# Side-chain swaps in a nanobody against an Aquimarina acetyltransferase

The target was a GNAT family N-acetyltransferase from Aquimarina. The site comprised its N-terminus, a helical face, and neighbouring strands and loops.

Target sequence: MLQLYKKTAEVDDGIIRNTNEVNLQYISQFLENSIDNGHVLIALIHHKIVGEIHAYTPSIYTFQHILTDITIVVDPNHLKKGIGRKLFELFLEDVKTDVTHIFRIELYTREHNDRNVKFYKSLSFINEGRQKDKIFISNSNLKPHYIWLGSILIINRTHLDFFHLTKKLRFFCRKL

Starting nanobody sequence: EVQLVESGGGLVQAGGSLRLSCVASGITIRTELMAWYRQPPGNERDWVATIYRDDTEYADSVKGRFTVSRDNAKNTLYLQMNSLEPEDTATYYCWDLIRNIWGQGTLVTVSS

Co-folded model of the target and the binder:
């Protein structure tokens, strides 16, 4: 896990965190949050971690129906093999079937990252807006940097589905 | 330095049982995310089971036959294997997912 995130942090527009922010404490914290109050999937090729996706619910009671802070990473050496799409599709399917208290999944990405924006739209995420100047880039040009805000709603659930399918263990190693 | 050492493999008859051990050093496994994998001869490593705190998950091929547990006092992860089949023949590995650290493996051979 740690090496996957370090490789991704070194690639332009890979993840928001820089390489100095990627450490064992960061990895452990998002896994804890995602296992306890979210969902996480890992892709393996030949016992090597080549991709990971996670999200978790905010600690605010009125947001308990939301997964946010979606992070997806794919090993830069394994790009264009459909790993990212497969992970995201499986993640969405797991939430629909097994994380049944979730009705909204939200994310953000850099607006100029056309690849990511097109990718999320292809997964049926809709644009809900943009945030100006949220990203600090000390070596950037003078043009504004925007965050694209996307969401997907899980519409096929009823308000009366209170069966409290608590998902204490959504973390597992999956062979893709 | 983190090290994982598997033991308890060997030759067993079909329908038999074995318990594998994975002793950790350099980490405390009490809350760590740990997994068991196996590599059948001439094949890739396959996921067997995952444990995080008290939560466990199993591959469909081993569910109901295999049980993961840990002994926090001994800093040891266990894999209890019951009702063994020839298809369970493999080298079994324990894995620290966060650090991507594997043990050296322990061979299990199930004879028919």
């Amino acid at each position: 896990m740690l090496q996957l995130y370090k490789k991704t942090a070194e690639v332009d527009d890979g993840i928001i965190r820089n390489t100095n922010e990627v450490n064992l404490q960061y990895i452990s914290q998002f896994l804890e949050n995602s296992i306890d109050n979210g969902h996480v999937l890992i892709a393996l090729i030949h016992h090597k971690i080549v991709g990971e996706i996670h999200a978790y619910t905010p600690s605010i009671y009125t947001f308990q129906h939301i997964l946010t802070d979606i992070t997806i990473v794919v090993d830069p050496n394994h790009l264009k093999k459909g790993i990212g799409r497969k992970l995201f599709e499986l993640f969405l399917e797991d939430v629909k079937t097994d994380v049944t208290h979730i009705f909204r999944i939200e994310l953000y990405t850099r607006e100029h990252n056309d690849r990511n924006v097109k990718f999320y739209k292809s997964l049926s995420f809709i644009n809900e807006g943009r945030q100006k100047d949220k990203i600090f880039i000390s070596n950037s040009n003078l043009k504004p940097h925007y965050i694209w805000l996307g969401s997907i709603l899980i519409i096929n659930r009823t308000h009366l589905d209170f069966f409290h399918l608590t998902k204490k263990l959504r973390f597992f190693c999956r062979k893709l | 330095e983190v090290q994982l050492v598997e033991s308890g493999g060997g030759l067993v008859q079909a329908g038999g049982s074995l318990r594998l051990s994975c002793v950790a050093s350099g980490i405390t496994i009490r809350t760590e995310l740990m997994a068991w994998y196996r590599q059948p001869p001439g094949n890739e490593r396959d996921w067997v089971a995952t444990i995080y705190r008290d939560d466990t998950e199993y591959a469909d091929s081993v569910k109901g036959r295999f049980t993961v547990s840990r002994d926090n006092a001994k800093n040891t992860l266990y894999l209890q294997m019951n009702s063994l089949e020839p298809e369970d023949t493999a080298t079994y590995y324990c894995w620290d997912l966060i650090r991507n650290i594997w043990g050296q493996g322990t061979l299990v051979t199930v004879s028919s």

All structures and binding changes were computed by a predictive model, and none was measured experimentally. Residues are numbered sequentially along each chain, not by an antibody scheme. Each mutant was built on and compared with the current lead, initially the starting nanobody.

## N100E

Binder N100, in CDR3, only grazed target M1, H47 and I49. Given N100E, the model expected improved binding, and the mutant became the current lead. Glutamate hydrogen-bonded to the backbone of target M1, Q3 and L4 and lay against M1 and I49. Its carboxylate probably suited the exposed amide groups at the start of the helix.

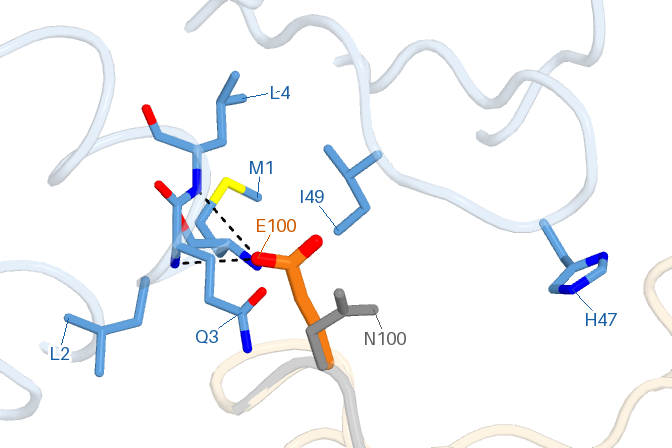
N100E beside target M1, Q3 and L4, with the old side chain gray, the new one orange and target residues blue. Here and below, any dashes link polar atoms that lie close in one sampled model; the text goes by what most predictions agree on, which may be fewer bonds.

## L97Q

Binder L97, in CDR3, touched target M1 and F171 and shared a backbone hydrogen bond with M1. L97Q yielded a predicted looser binder and was discarded. The pose changed, and glutamine kept the M1 bond but met target I49 and the H47 backbone. A polar amide probably suited the hydrophobic surface at F171 less well.

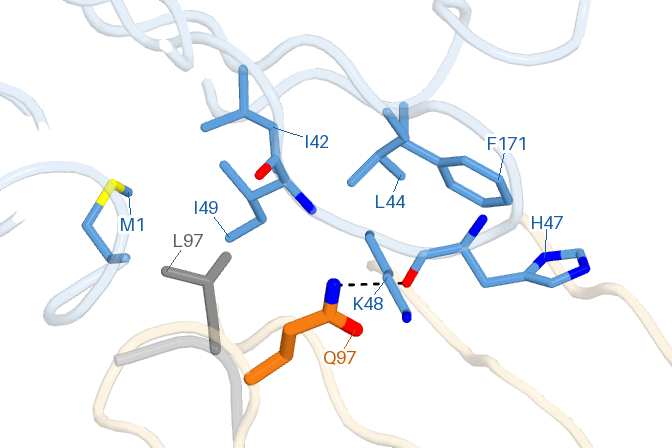
L97Q near target M1, H47, I49 and F171.

## D55N

Binder D55, in CDR2, had no consistent target contact. After D55N, the binder was predicted to bind about as before, and the lead stood. Asparagine merely brushed target I35, suggesting that the charge mattered little here.

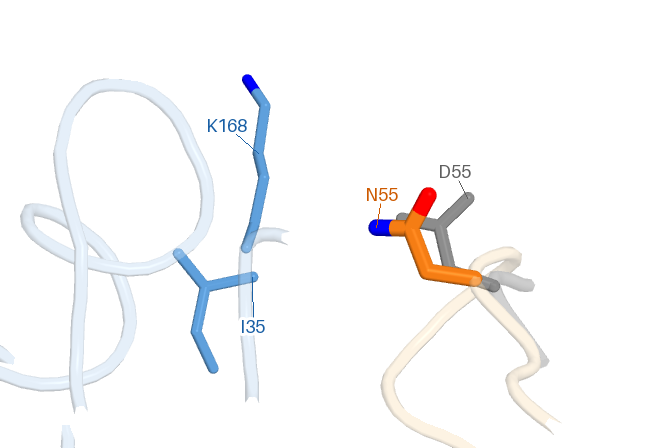
D55N near target I35 and K168.

## Y52L/R99S

Binder Y52, in CDR2, rested on target I35, and binder R99, in CDR3, on target L24. With both swaps, predicted binding stayed put, and neither was kept. Leucine reached target I35 and L169, while serine skimmed L2 and L24. The swaps may have been individually neutral or have offset each other.

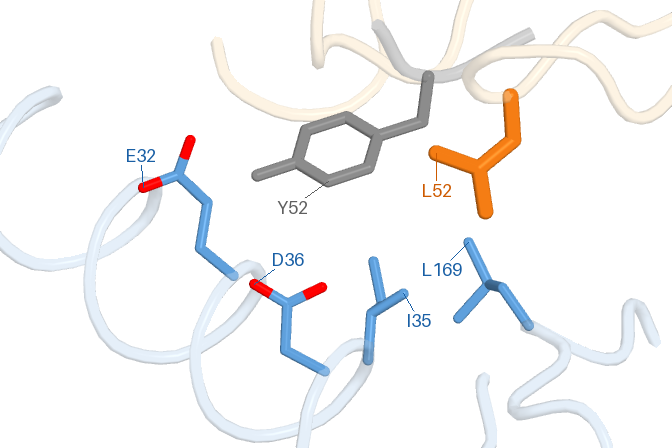
Y52L near target E32, I35 and L169.

## R99K

Binder R99 leaned on target L24. For the R99K mutant, modelled binding strength shrank, so arginine stayed. Lysine preserved both the charge and the L24 contact, leaving no clear local explanation. Elsewhere, binder W95, I98 and W102 lost interactions with target I42, S28 and H47, respectively.

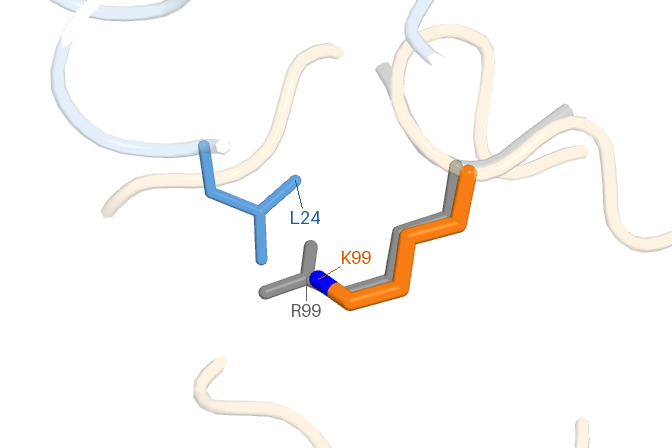
R99K beside target L24.

## E32S/E57W

Binder E32, in CDR1, had no stable partner, and binder E57, in CDR2, lightly touched target T166 and K167. For this mutant, predicted binding improved, making it the current lead. Serine remained out of contact, whereas tryptophan settled against target I35 and L169. Covering these hydrophobic residues with an indole ring plausibly helped, although neither swap was tested alone.

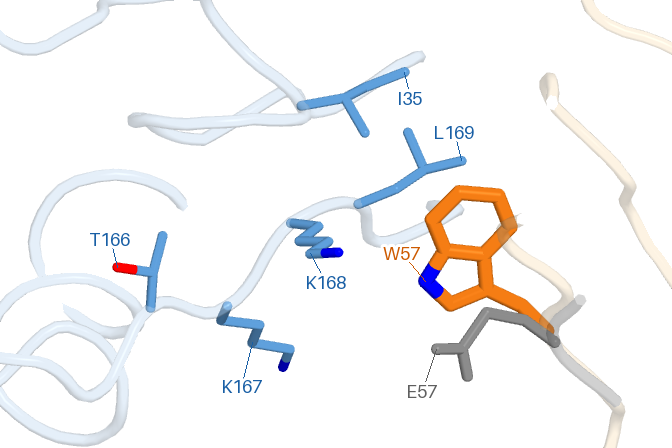
E57W near target I35, T166, K167 and L169.

## T31S

Binder T31, in CDR1, grazed target S28. Given T31S, the model expected essentially unaltered binding, and threonine was retained. Serine made the same marginal contact, so the methyl group appeared dispensable.

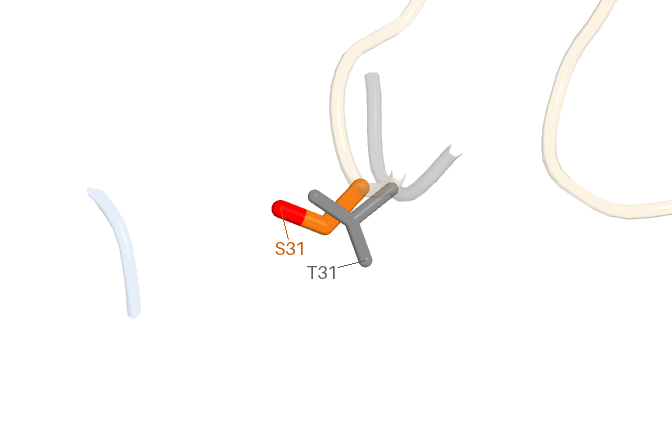
T31S, with no target residue close enough to be drawn.

## L97W/I98L

Binder L97 touched target F171, while binder I98 touched target I27 and L31; both formed backbone bonds with the target's N-terminus. The double swap produced a predicted looser binder and was dropped. Tryptophan added contacts with target L44 and I49, which binder W95 lost. Leucine at 98 lost I27, L31 and the bond to M1. Competition between the tryptophans, a poorer fit at 98, or both could have been responsible.

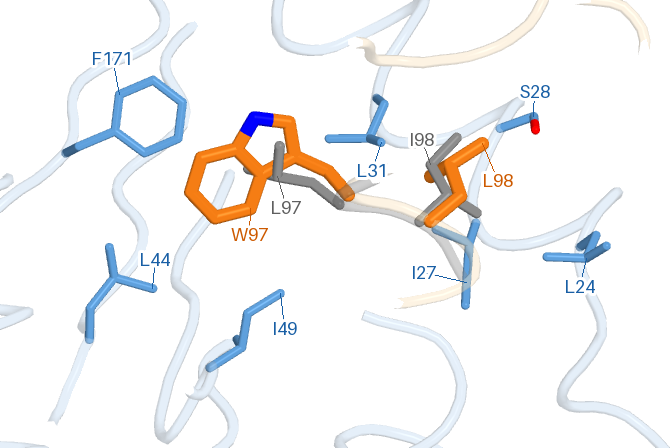
L97W/I98L among target I27, L31, L44, I49 and F171.

## I98D

Binder I98 lay against target I27 and L31, its backbone bonded to M1 and L2. After I98D, the nanobody was predicted to bind far more loosely, and the swap was rejected. No reliable pose emerged. Burying a carboxylate against this hydrophobic helix face would probably be costly.

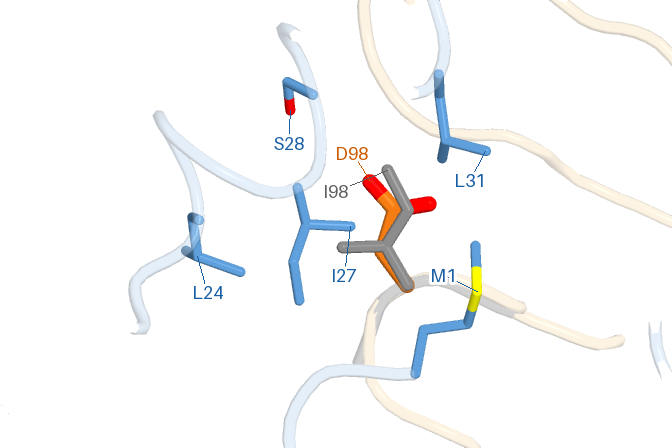
I98D laid onto the lead's pose, near target M1, I27 and L31.

## E100I

Binder E100 hydrogen-bonded to the backbone of target M1 through L4 and touched M1, Q3 and I49. With E100I, computed binding went down sharply, so glutamate stayed. The model could not place the mutant with confidence. Isoleucine's side chain cannot accept hydrogen bonds and would likely cover these backbone groups without satisfying them.

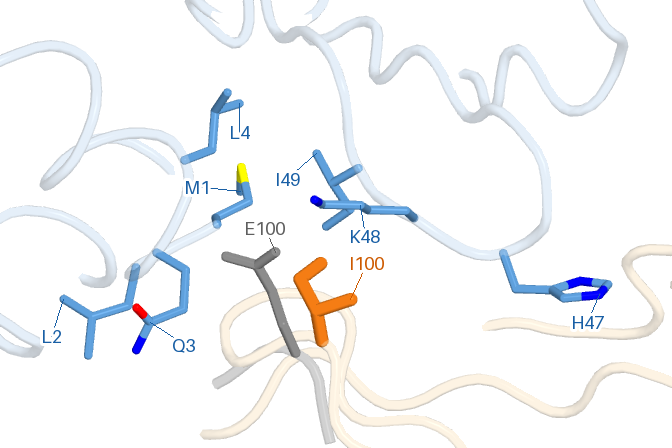
E100I superimposed on the lead's pose, near target M1 through L4 and I49.

## Y52F

Binder Y52 now contacted target E32 and I35. For the Y52F mutant, predicted binding strength grew, and it became the current lead. Phenylalanine kept those contacts and added target S28 and L31, while binder I98 gained target L24. Removing the hydroxyl probably let the ring sit more closely along the helix.

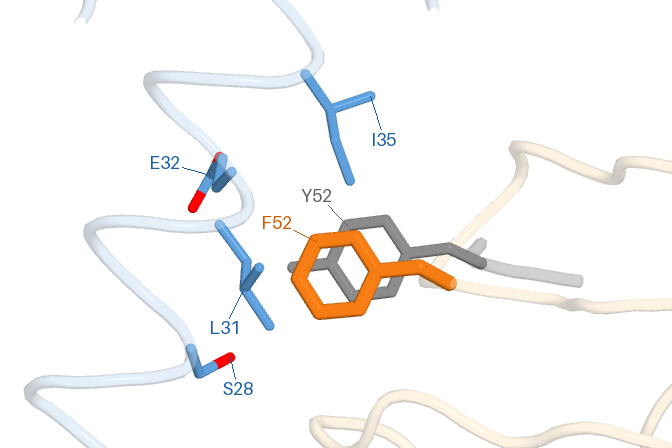
Y52F beside target S28, L31, E32 and I35.

## S32Y/I98V

Binder S32 brushed target L24, and binder I98 nestled among target L2, L24, I27 and L31. For this mutant, modelled binding deteriorated, and the lead stood. Tyrosine rested on L24, while valine kept its backbone bonds but only the I27 packing. Binder T31 also lost a backbone hydrogen bond to target S28. This mutant alone could not separate the effects of the two swaps.

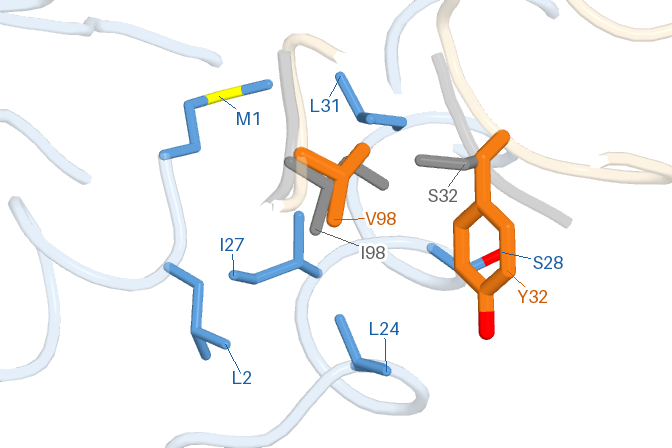
S32Y/I98V near target L2, L24, I27 and L31.

## T31D/E100N

Binder T31 made a backbone hydrogen bond to target S28, and binder E100 bonded to the backbone of target M1, L2 and Q3. Given T31D/E100N, the model expected about the same binding, and neither swap was adopted. Aspartate kept the S28 bond, but asparagine only skimmed Q3. The contacts did not explain why undoing N100E cost so little; T31D or the swaps adopted since may have compensated.

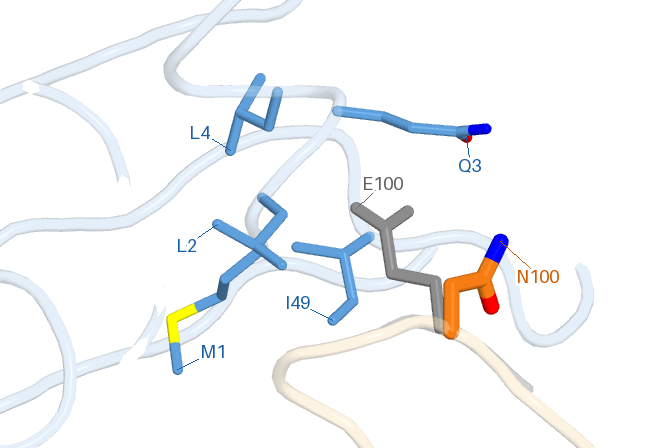
E100N near target M1, L2, Q3 and L4.

## R99P

Binder R99 still lay against target L24. R99P gave a predicted far looser binder and was discarded. Proline made no lasting contact, binder W47 and T50 lost target F171, and binder W95 traded target L44 for F171. Proline's constrained backbone probably distorted CDR3 and disturbed the surrounding interface.

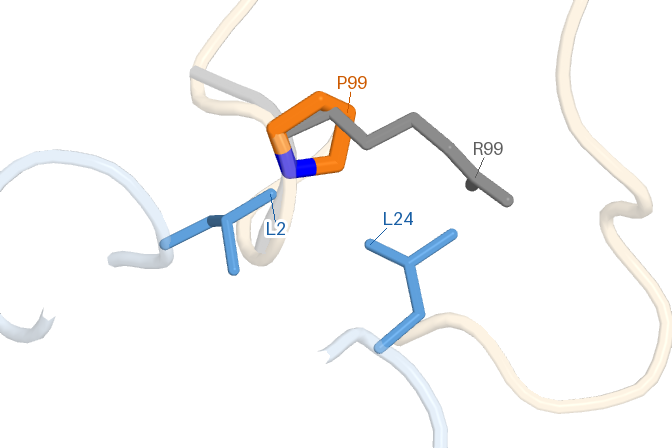
R99P near target L2 and L24.

## R99T

Binder R99, with its contact to target L24, was next changed to threonine. After R99T, the nanobody was expected to bind much as before, and arginine was retained. Threonine scarcely reached L24, suggesting that neither this contact nor the positive charge was essential.

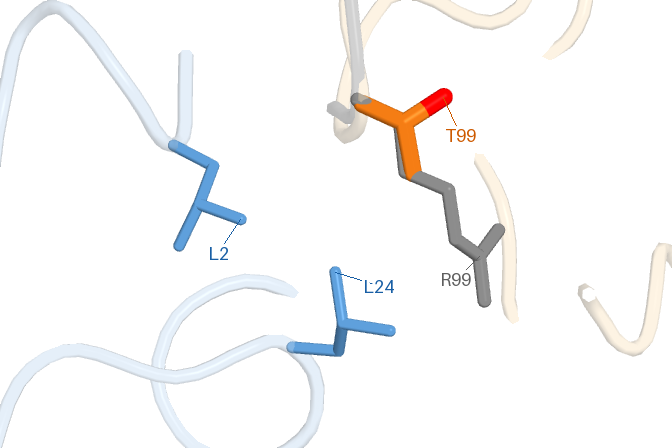
R99T near target L2 and L24.

## I98V

Binder I98 contacted target L2, L24, I27 and L31. With I98V alone, predicted binding stayed roughly level, and the lead was unchanged. Valine retained I27 and the backbone bonds to target M1 and L2, which apparently sufficed. The earlier S32Y/I98V loss therefore probably arose from S32Y or from the combination.

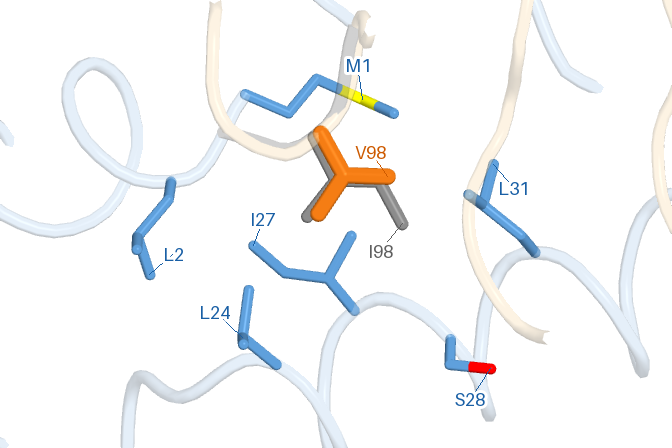
I98V among target L2, L24, I27 and L31.

## L33Q

Binder L33, in CDR1, bridged target L31 and L169. For the L33Q mutant, computed binding strength shrank greatly, so leucine stayed. The model found no dependable pose. A polar amide between two leucines would likely shed water without gaining hydrogen-bond partners.

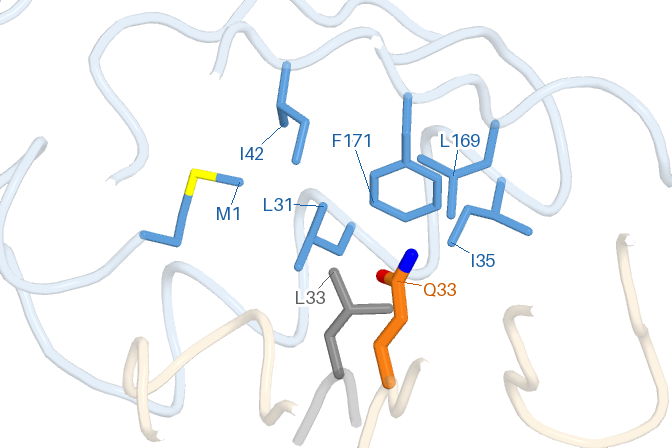
L33Q laid onto the lead's pose, near target L31, I35, L169 and F171.

## T31Y

Binder T31 engaged target S28 through a backbone hydrogen bond. For the T31Y mutant, predicted binding persisted essentially unchanged, and the swap was not kept. Tyrosine made the same bond, consistent with a position largely indifferent to its side chain.

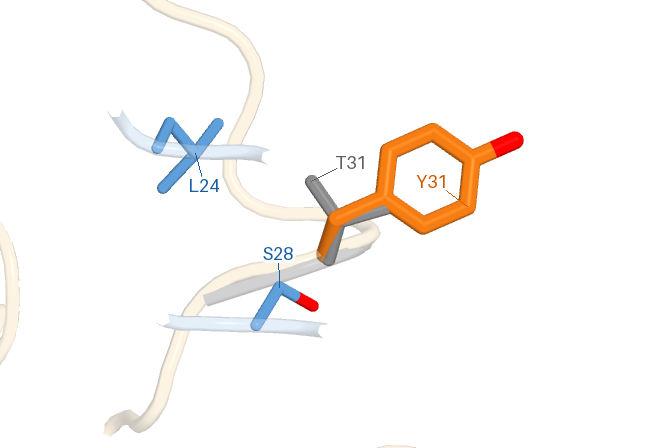
T31Y near target L24 and S28.

## The final design and the target's preferences

The best design was E32S/Y52F/E57W/N100E. It had a confidently modelled interface and far better predicted binding than the starting nanobody.

Final sequence: EVQLVESGGGLVQAGGSLRLSCVASGITIRTSLMAWYRQPPGNERDWVATIFRDDTWYADSVKGRFTVSRDNAKNTLYLQMNSLEPEDTATYYCWDLIREIWGQGTLVTVSS

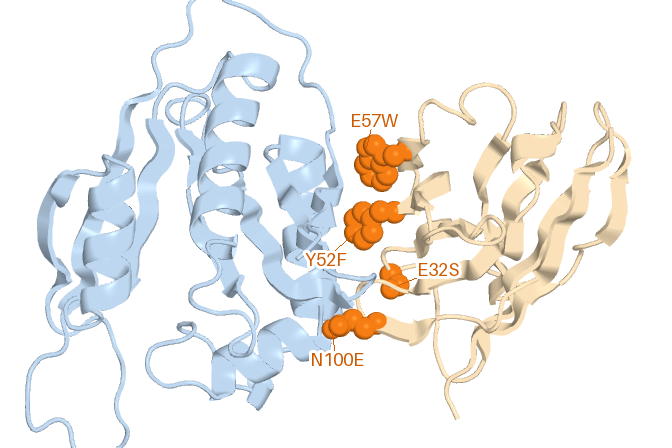
The final complex, with the target pale blue, the binder pale orange and side chains that differ from the start as orange spheres.

The predictions favored hydrophobic coverage of the target's helical face and of nearby L169 and F171. On the binder, this meant leucine at 33 and 97, phenylalanine over tyrosine at 52, and isoleucine or valine at 98. Tryptophan at 57, tested only alongside serine at 32, extended that coverage. At the target's N-terminus, the models favored backbone pairing through binder 97 and 98 and a hydrogen-bond acceptor at 100. Glutamate was preferred there initially, although asparagine was later tolerated together with T31D.

Binder positions 31 and 55 tolerated the swaps tried, and 99 accepted threonine but not lysine. The predictions argued most strongly against aspartate at 98, glutamine at 33, isoleucine at 100 and proline at 99, and also disfavored L97Q, L97W/I98L and S32Y/I98V. Overall, they favored well-fitting nonpolar side chains over the hydrophobic patch, a polar partner for the exposed backbone, and an undistorted CDR3.